The target is a cyclic nucleotide-binding domain-containing protein from Bacteroidota.

Target sequence: MKELIAFVEKFGSLNEHEKDIIGSLFKHTLIAKGEYFVECGSISKRIAFVEDGVFRSVYYNKKGDDFTRYFIYEGRFIGDLHNFQLQAPSDDCIEAVTDASIWYIDRENFSTLEQQVSTWPLLISKLYAFVAESKLKMASTMKNLDASERYELFLGHYPGLANRVPLSMLASYLGITASSLSRIRRTTEN

Starting minibinder sequence: MDFDDYRSPMEAYENADEDLVEELKEAVKELKEAIANGASKEELKKLASKVAILQKKIFGTSF

All structures here are computer models, and every effect on binding is predicted from them rather than measured.

## Variant 1: arginine 7 to serine

Arg7, in the binder's N-terminal loop, rests against target Phe67. With arginine 7 to serine, the modelled complex seems just as tightly bound. Ser7 still reaches Phe67, which suggests that arginine's length and charge add little in this pose. The starting sequence remains the working design.

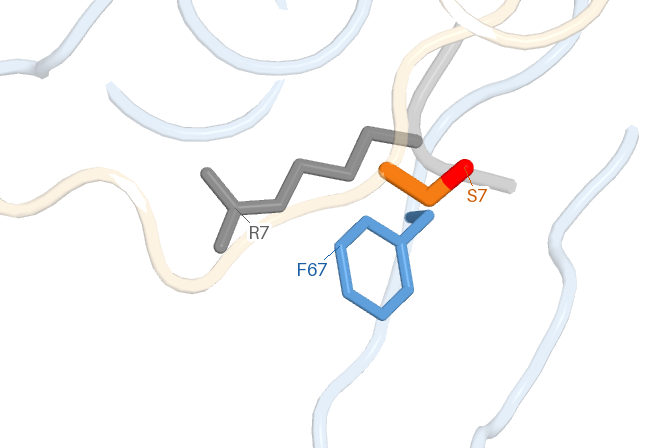
Arginine 7 to serine beside target Phe67, with the old side chain gray, the new one orange and the target residue blue. Here and below, any dashes link polar atoms that lie close in one sampled model; the description keeps to bonds found in a majority of the models.

## Variant 2: aspartate 4 to phenylalanine

In the same loop, Asp4 hydrogen-bonds to target Tyr59 and forms a salt bridge with target Lys62. For the phenylalanine variant, the predicted affinity improves, and it becomes the working design.

Phe4 gives up both partners and lies against target Arg69, while binder Met10 gains contact with target Tyr173. Exposed polar bonds compete with water, so trading them for packing may pay, although the gain could also come from adjustments elsewhere.

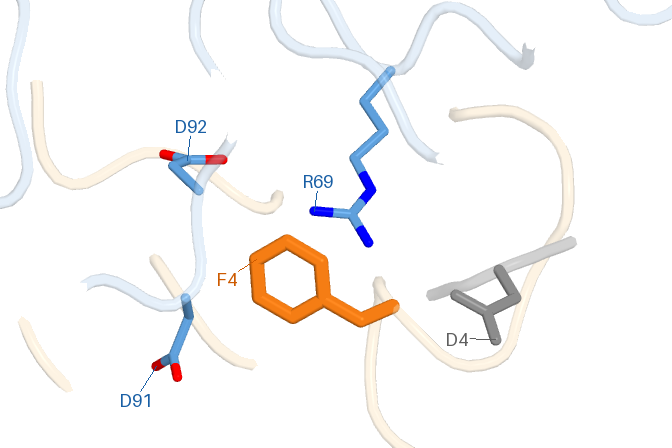
Aspartate 4 to phenylalanine near target Arg69, Asp91 and Asp92, with the old binder laid onto the new pose.

## Variant 3: proline 9 to aspartate

Binder Pro9, just before helix 1, touches target Arg69 and Tyr173. With aspartate here, affinity is expected to stay put, and the mutation is not kept.

The pose shifts and Asp9 forms a salt bridge with target Lys135, while binder Phe3 leaves Arg69 for target Phe7 and Phe130. Gains and losses probably cancel. Binder Phe4 also leaves Arg69, so that contact appears replaceable.

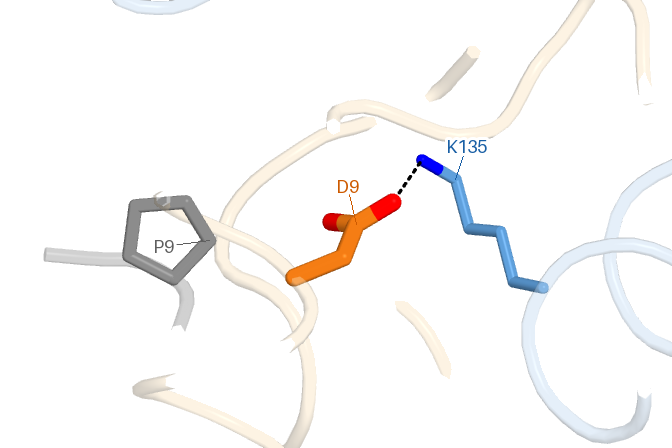
Proline 9 to aspartate beside target Lys135, with the old binder laid onto the new pose.

## Variant 4: positions 41 and 62

Lysine 41 to tyrosine changes a helix 3 residue touching target Pro121, and serine 62 to methionine changes a C-terminal tail residue touching target Asp80. With both, the complex seems as tightly bound as before in the model, so neither is carried forward.

Tyr41 adds target Ser118 and Leu122, hydrogen-bonding to the serine's backbone, and Met62 adds target His82. The binder's N-terminal loop, however, loses contacts with target Arg69, which may offset the extra packing.

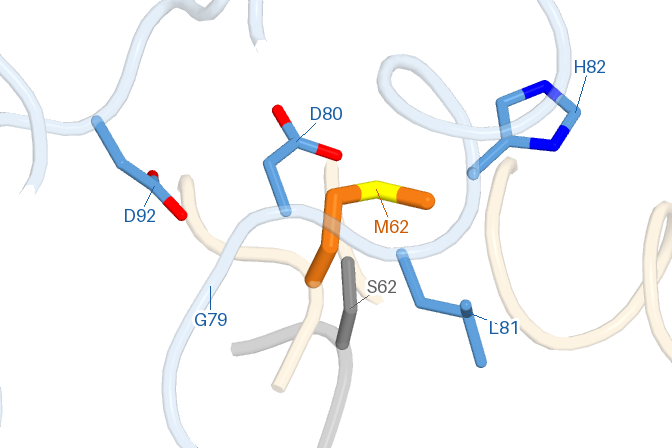
Serine 62 to methionine among target Gly79, Asp80, Leu81, His82 and Asp92.

## Variant 5: phenylalanine 59 to methionine

Phe59, at the end of binder helix 3, covers target Lys135, Leu136 and Ala139. For the methionine variant, the predicted affinity declines sharply, and the working design keeps Phe59.

Met59 holds the first two partners but misses Ala139, and binder Lys56 loses its salt bridge to target Asp80. In this design, a flexible chain may be a poor substitute for a broad ring bracing the target helix.

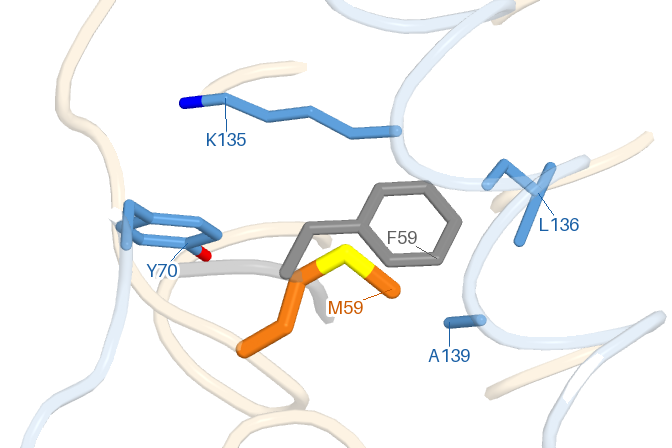
Phenylalanine 59 to methionine with target Tyr70, Lys135, Leu136 and Ala139.

## Variant 6: positions 7, 8 and 63

This variant combines arginine 7 to phenylalanine, serine 8 to valine and phenylalanine 63 to leucine. Arg7 touches target Phe67, and Ser8 only grazes the surface around target Tyr173. Phe63, the binder's last residue, sits in a hydrophobic pocket that includes target Ile47, Phe77, Leu81 and Leu127. With all three mutations, affinity is predicted to increase, and they enter the working design.

The pose shifts. Phe7 settles among target Tyr70, Phe71, Tyr73, Phe154, Tyr158, Leu161 and Tyr173. Val8 meets target Lys135, Met138 and Ala139, and its backbone hydrogen-bonds to Tyr173. The smaller Leu63 keeps Leu81 and Leu127 and bonds to Lys135 through its backbone. Burying a ring in that aromatic cluster is a plausible source of the gain, but no variant separates the three contributions.

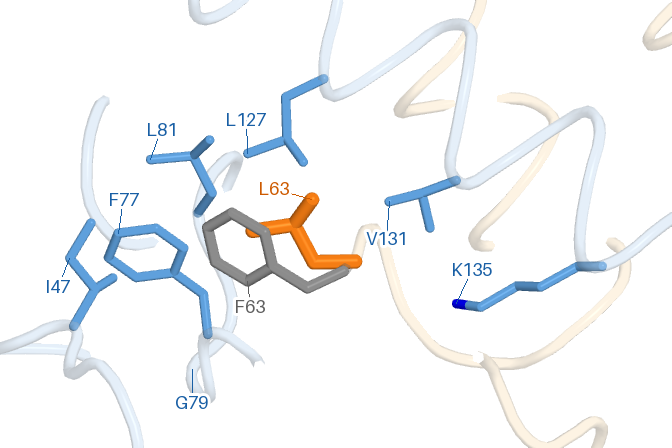
Phenylalanine 63 to leucine among target Ile47, Phe77, Leu81, Leu127, Val131 and Lys135.

## Variant 7: positions 24, 51 and 53

Leucine 24 to methionine, in helix 2, comes with valine 51 to leucine and isoleucine 53 to valine, in helix 3. Leu24 touches target Leu136, Val51 skims target Tyr128 and Ala132, and Ile53 leans on target His82. With these mutations, the modelled complex seems no tighter or looser, and the working design stands.

Met24 and Leu51 both press against Ala132, but Val53 nearly loses His82 and binder Gln55 stops packing against Ala132. The packing appears merely redistributed.

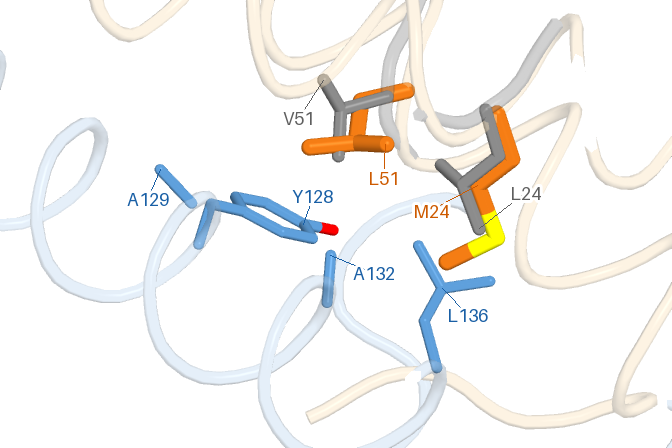
Leucine 24 to methionine and valine 51 to leucine facing target Tyr128, Ala129, Ala132 and Leu136.

## Variant 8: positions 9 and 55

Proline 9 to aspartate returns, paired with glutamine 55 to methionine in helix 3. Pro9 now touches target Arg69 and Tyr70, while Gln55 touches target Ala132 and hydrogen-bonds to target Lys135. For this variant, the computed affinity improves, and both mutations are carried forward.

Asp9 forms a salt bridge with Arg69. Met55 gives up the hydrogen bond and lies across target Tyr128, Val131 and Ala132, a largely nonpolar patch that should suit it. Either mutation could be responsible: Asp9 alone makes no clear difference in variant 3, but there it has another pose and another partner.

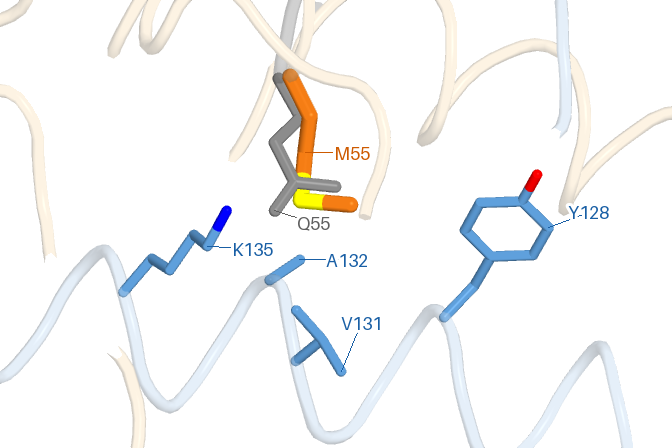
Glutamine 55 to methionine with target Tyr128, Val131, Ala132 and Lys135.

## Variant 9: lysine 45 to methionine

Lys45, in binder helix 3, forms a salt bridge with target Glu114 and touches target Pro121. With methionine in its place, predicted affinity stays put, so Lys45 remains. Met45 keeps only the proline contact, suggesting that the salt bridge is worth little.

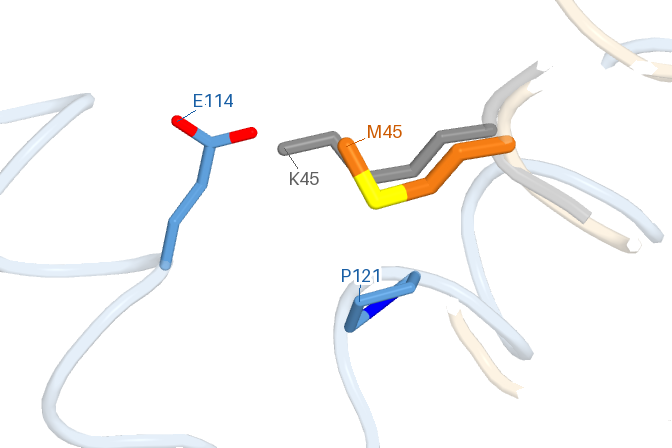
Lysine 45 to methionine beside target Glu114 and Pro121.

## Variant 10: positions 5 and 62

Aspartate 5 to alanine and serine 62 to threonine alter opposite ends of the binder. The Asp5 backbone hydrogen-bonds to target Arg76, while Ser62 bonds to target Asp80 and the backbone of target Leu81 and His82. With the pair, the modelled complex seems equally tightly bound, and neither is kept.

Ala5 preserves the Arg76 bond, which needs no particular side chain. Thr62 bonds to the backbone of target Gly79 instead, perhaps making up for the bonds it loses.

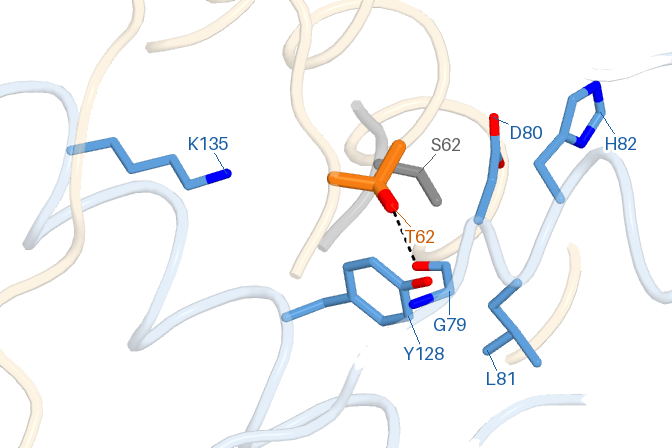
Serine 62 to threonine near target Gly79, Asp80, Leu81 and His82.

## Variant 11: positions 3, 19 and 57

The mutations are phenylalanine 3 to glutamate, aspartate 19 to lysine and lysine 57 to isoleucine. Loop residue Phe3 brushes target Phe130 and Lys137, while Asp19 in helix 2 and Lys57 in helix 3 have no lasting target partner. For this variant, the predicted affinity holds steady, and the working design is unchanged.

Glu3 gains a salt bridge to Lys137 and a backbone hydrogen bond to target Ser134, and the other two positions stay disengaged. The new bonds may only repay the cost of displacing water and ordering the loop.

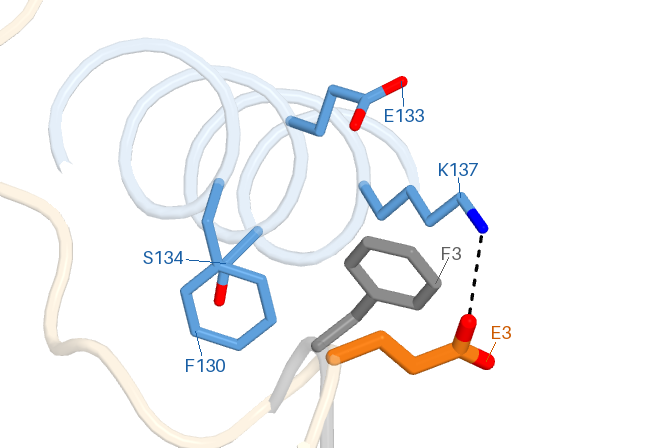
Phenylalanine 3 to glutamate with target Phe130, Glu133, Ser134 and Lys137.

## Variant 12: positions 4, 14 and 48

Phenylalanine 4 to leucine joins glutamate 14 to isoleucine and alanine 48 to methionine. Phe4 by now has no stable target contact, Glu14 in helix 1 forms a salt bridge with target Arg150, and Ala48 in helix 3 touches target Tyr128. With these mutations, affinity is expected to decrease, and they are dropped.

Leu4 remains free, and Ile14 cannot pair with Arg150. Met48 spreads over target Ile124, Ser125 and Tyr128, while binder Leu63 loses target Leu127 and Val131. The missing salt bridge or crowding by Met48 could explain the decline, but neither is tested alone.

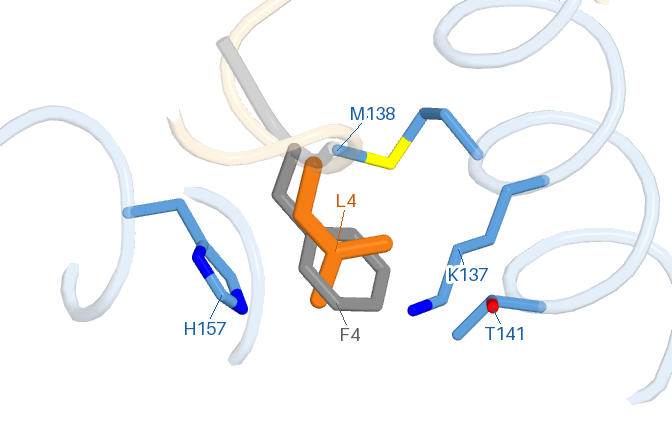
Phenylalanine 4 to leucine with target Lys137, Met138, Thr141 and His157.

## Variant 13: valine 51 to glutamate

Binder Val51 makes only glancing contact with target Tyr128 and Ala132. With glutamate here, the complex seems just as tightly bound in the model, and Val51 stays.

Glu51 lies against both residues and hydrogen-bonds to the backbone of target Ala129. Since the Leu51 in variant 7 also adds contact without evident benefit, this position looks tolerant but unrewarding.

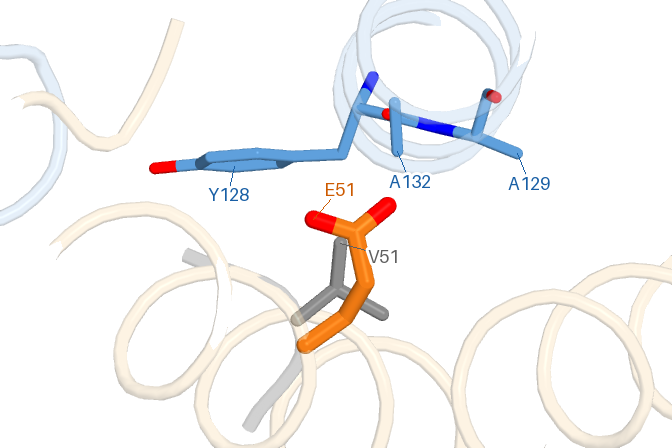
Valine 51 to glutamate facing target Tyr128, Ala129 and Ala132.

## Variant 14: positions 3, 13 and 44

Here phenylalanine 3 to glutamine comes with tyrosine 13 to lysine and leucine 44 to valine. Phe3 lightly touches target Phe130 and Lys137, Tyr13 in helix 1 rests on target Ala139, and Leu44 in helix 3 meets target Leu122. For this variant, the computed affinity declines, so it is set aside.

Gln3 and Lys13 find no steady partner, Val44 scarcely reaches Leu122, and binder Val8 also loses Ala139. Thinner hydrophobic packing is the likely cause, though it cannot be assigned to one mutation.

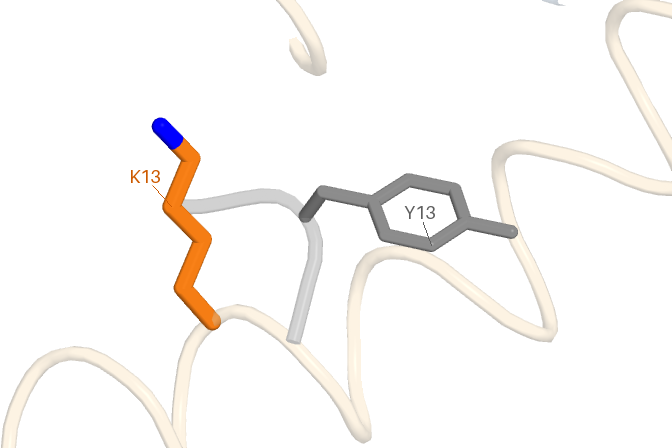
Tyrosine 13 to lysine, with the old binder laid onto the new pose and no target residue close enough to draw.

## Variant 15: positions 3, 31 and 59

Phenylalanine 59 to methionine now appears with phenylalanine 3 to methionine and leucine 31 to isoleucine. Phe59 still covers target Lys135, Leu136 and Ala139, Phe3 grazes target Phe130 and Lys137, and Leu31 in helix 2 touches target Ser125 and Ala129. With all three, affinity is predicted to stay put, and none is adopted.

Met3 packs against target Phe130 and Glu133, Ile31 loses Ala129, and Met59 again misses Ala139. That missed contact alone therefore cannot explain variant 5. Met3 may compensate here, or the repositioned loop, with binder Val8 on Ala139, may make the ring less important.

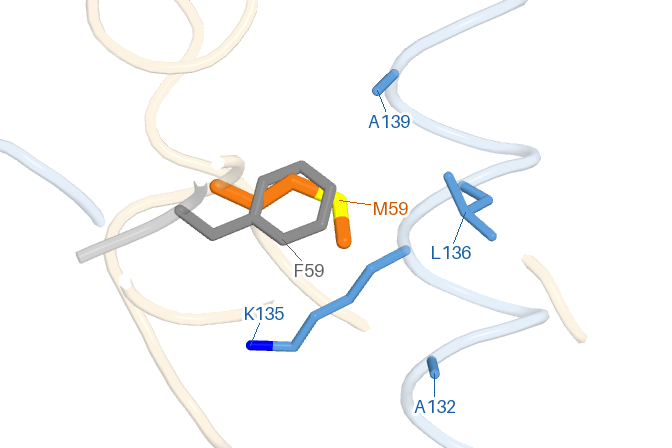
Phenylalanine 59 to methionine with target Ala132, Lys135, Leu136 and Ala139.

## Variant 16: phenylalanine 59 to isoleucine

Binder Phe59, with the same three target partners, is now mutated alone. With isoleucine, the modelled complex seems about as tightly bound, and Phe59 is retained.

Ile59 keeps target Lys135 and Leu136 and trades target Ala139 for Ala132. This fits the idea that, in the current pose, a sizeable nonpolar side chain is enough.

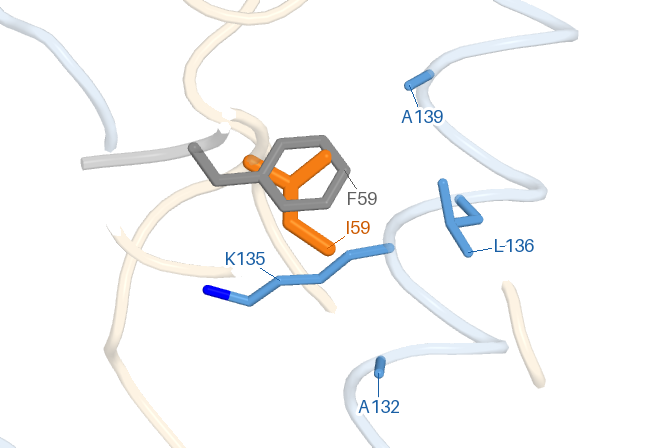
Phenylalanine 59 to isoleucine with target Ala132, Lys135, Leu136 and Ala139.

## The final design

The best design is variant 8, predicted to bind far better than the start. It carries Phe4 from variant 2, Phe7, Val8 and Leu63 from variant 6, and its own Asp9 and Met55.

Final sequence: MDFFDYFVDMEAYENADEDLVEELKEAVKELKEAIANGASKEELKKLASKVAILMKKIFGTSL

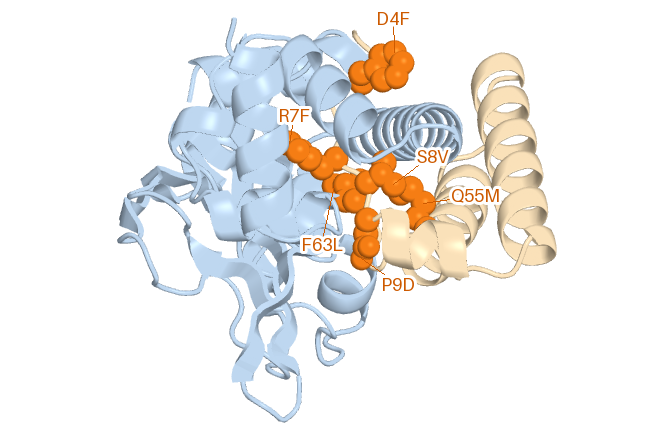
The whole final complex, with the target pale blue, the binder pale orange and side chains that differ from the start as orange spheres.

## What the target wants

The predictions favor nonpolar side chains on the target's hydrophobic surfaces. In the binder's N-terminal loop, that means an aromatic ring at position 7 for the cluster around target Phe71, Phe154 and Tyr173, and a compact hydrophobic residue at 8 beside target Met138 and Ala139. Along the target helix from Leu127 to Ala139, they favor methionine at binder position 55, a large nonpolar residue at 59, most dependably phenylalanine, and leucine at 63. Phenylalanine is favored over aspartate at 4 early on, although it ends without a steady contact.

The favored design also places acidic residues at 9 and 14, opposite target Arg69 and Arg150, and keeps binder Tyr13, Leu44 and a small Ala48. Most of this evidence comes from grouped mutations, so it supports combinations more firmly than single residues.

The predictions argue against stripping packing from positions 3, 13 and 44 together, and against removing the charge at 14 while enlarging 48. Methionine at 59 is risky, since its effect depends on the rest of the design. Extra contacts at binder positions 3, 41, 51 and 62 bring no clear predicted gain.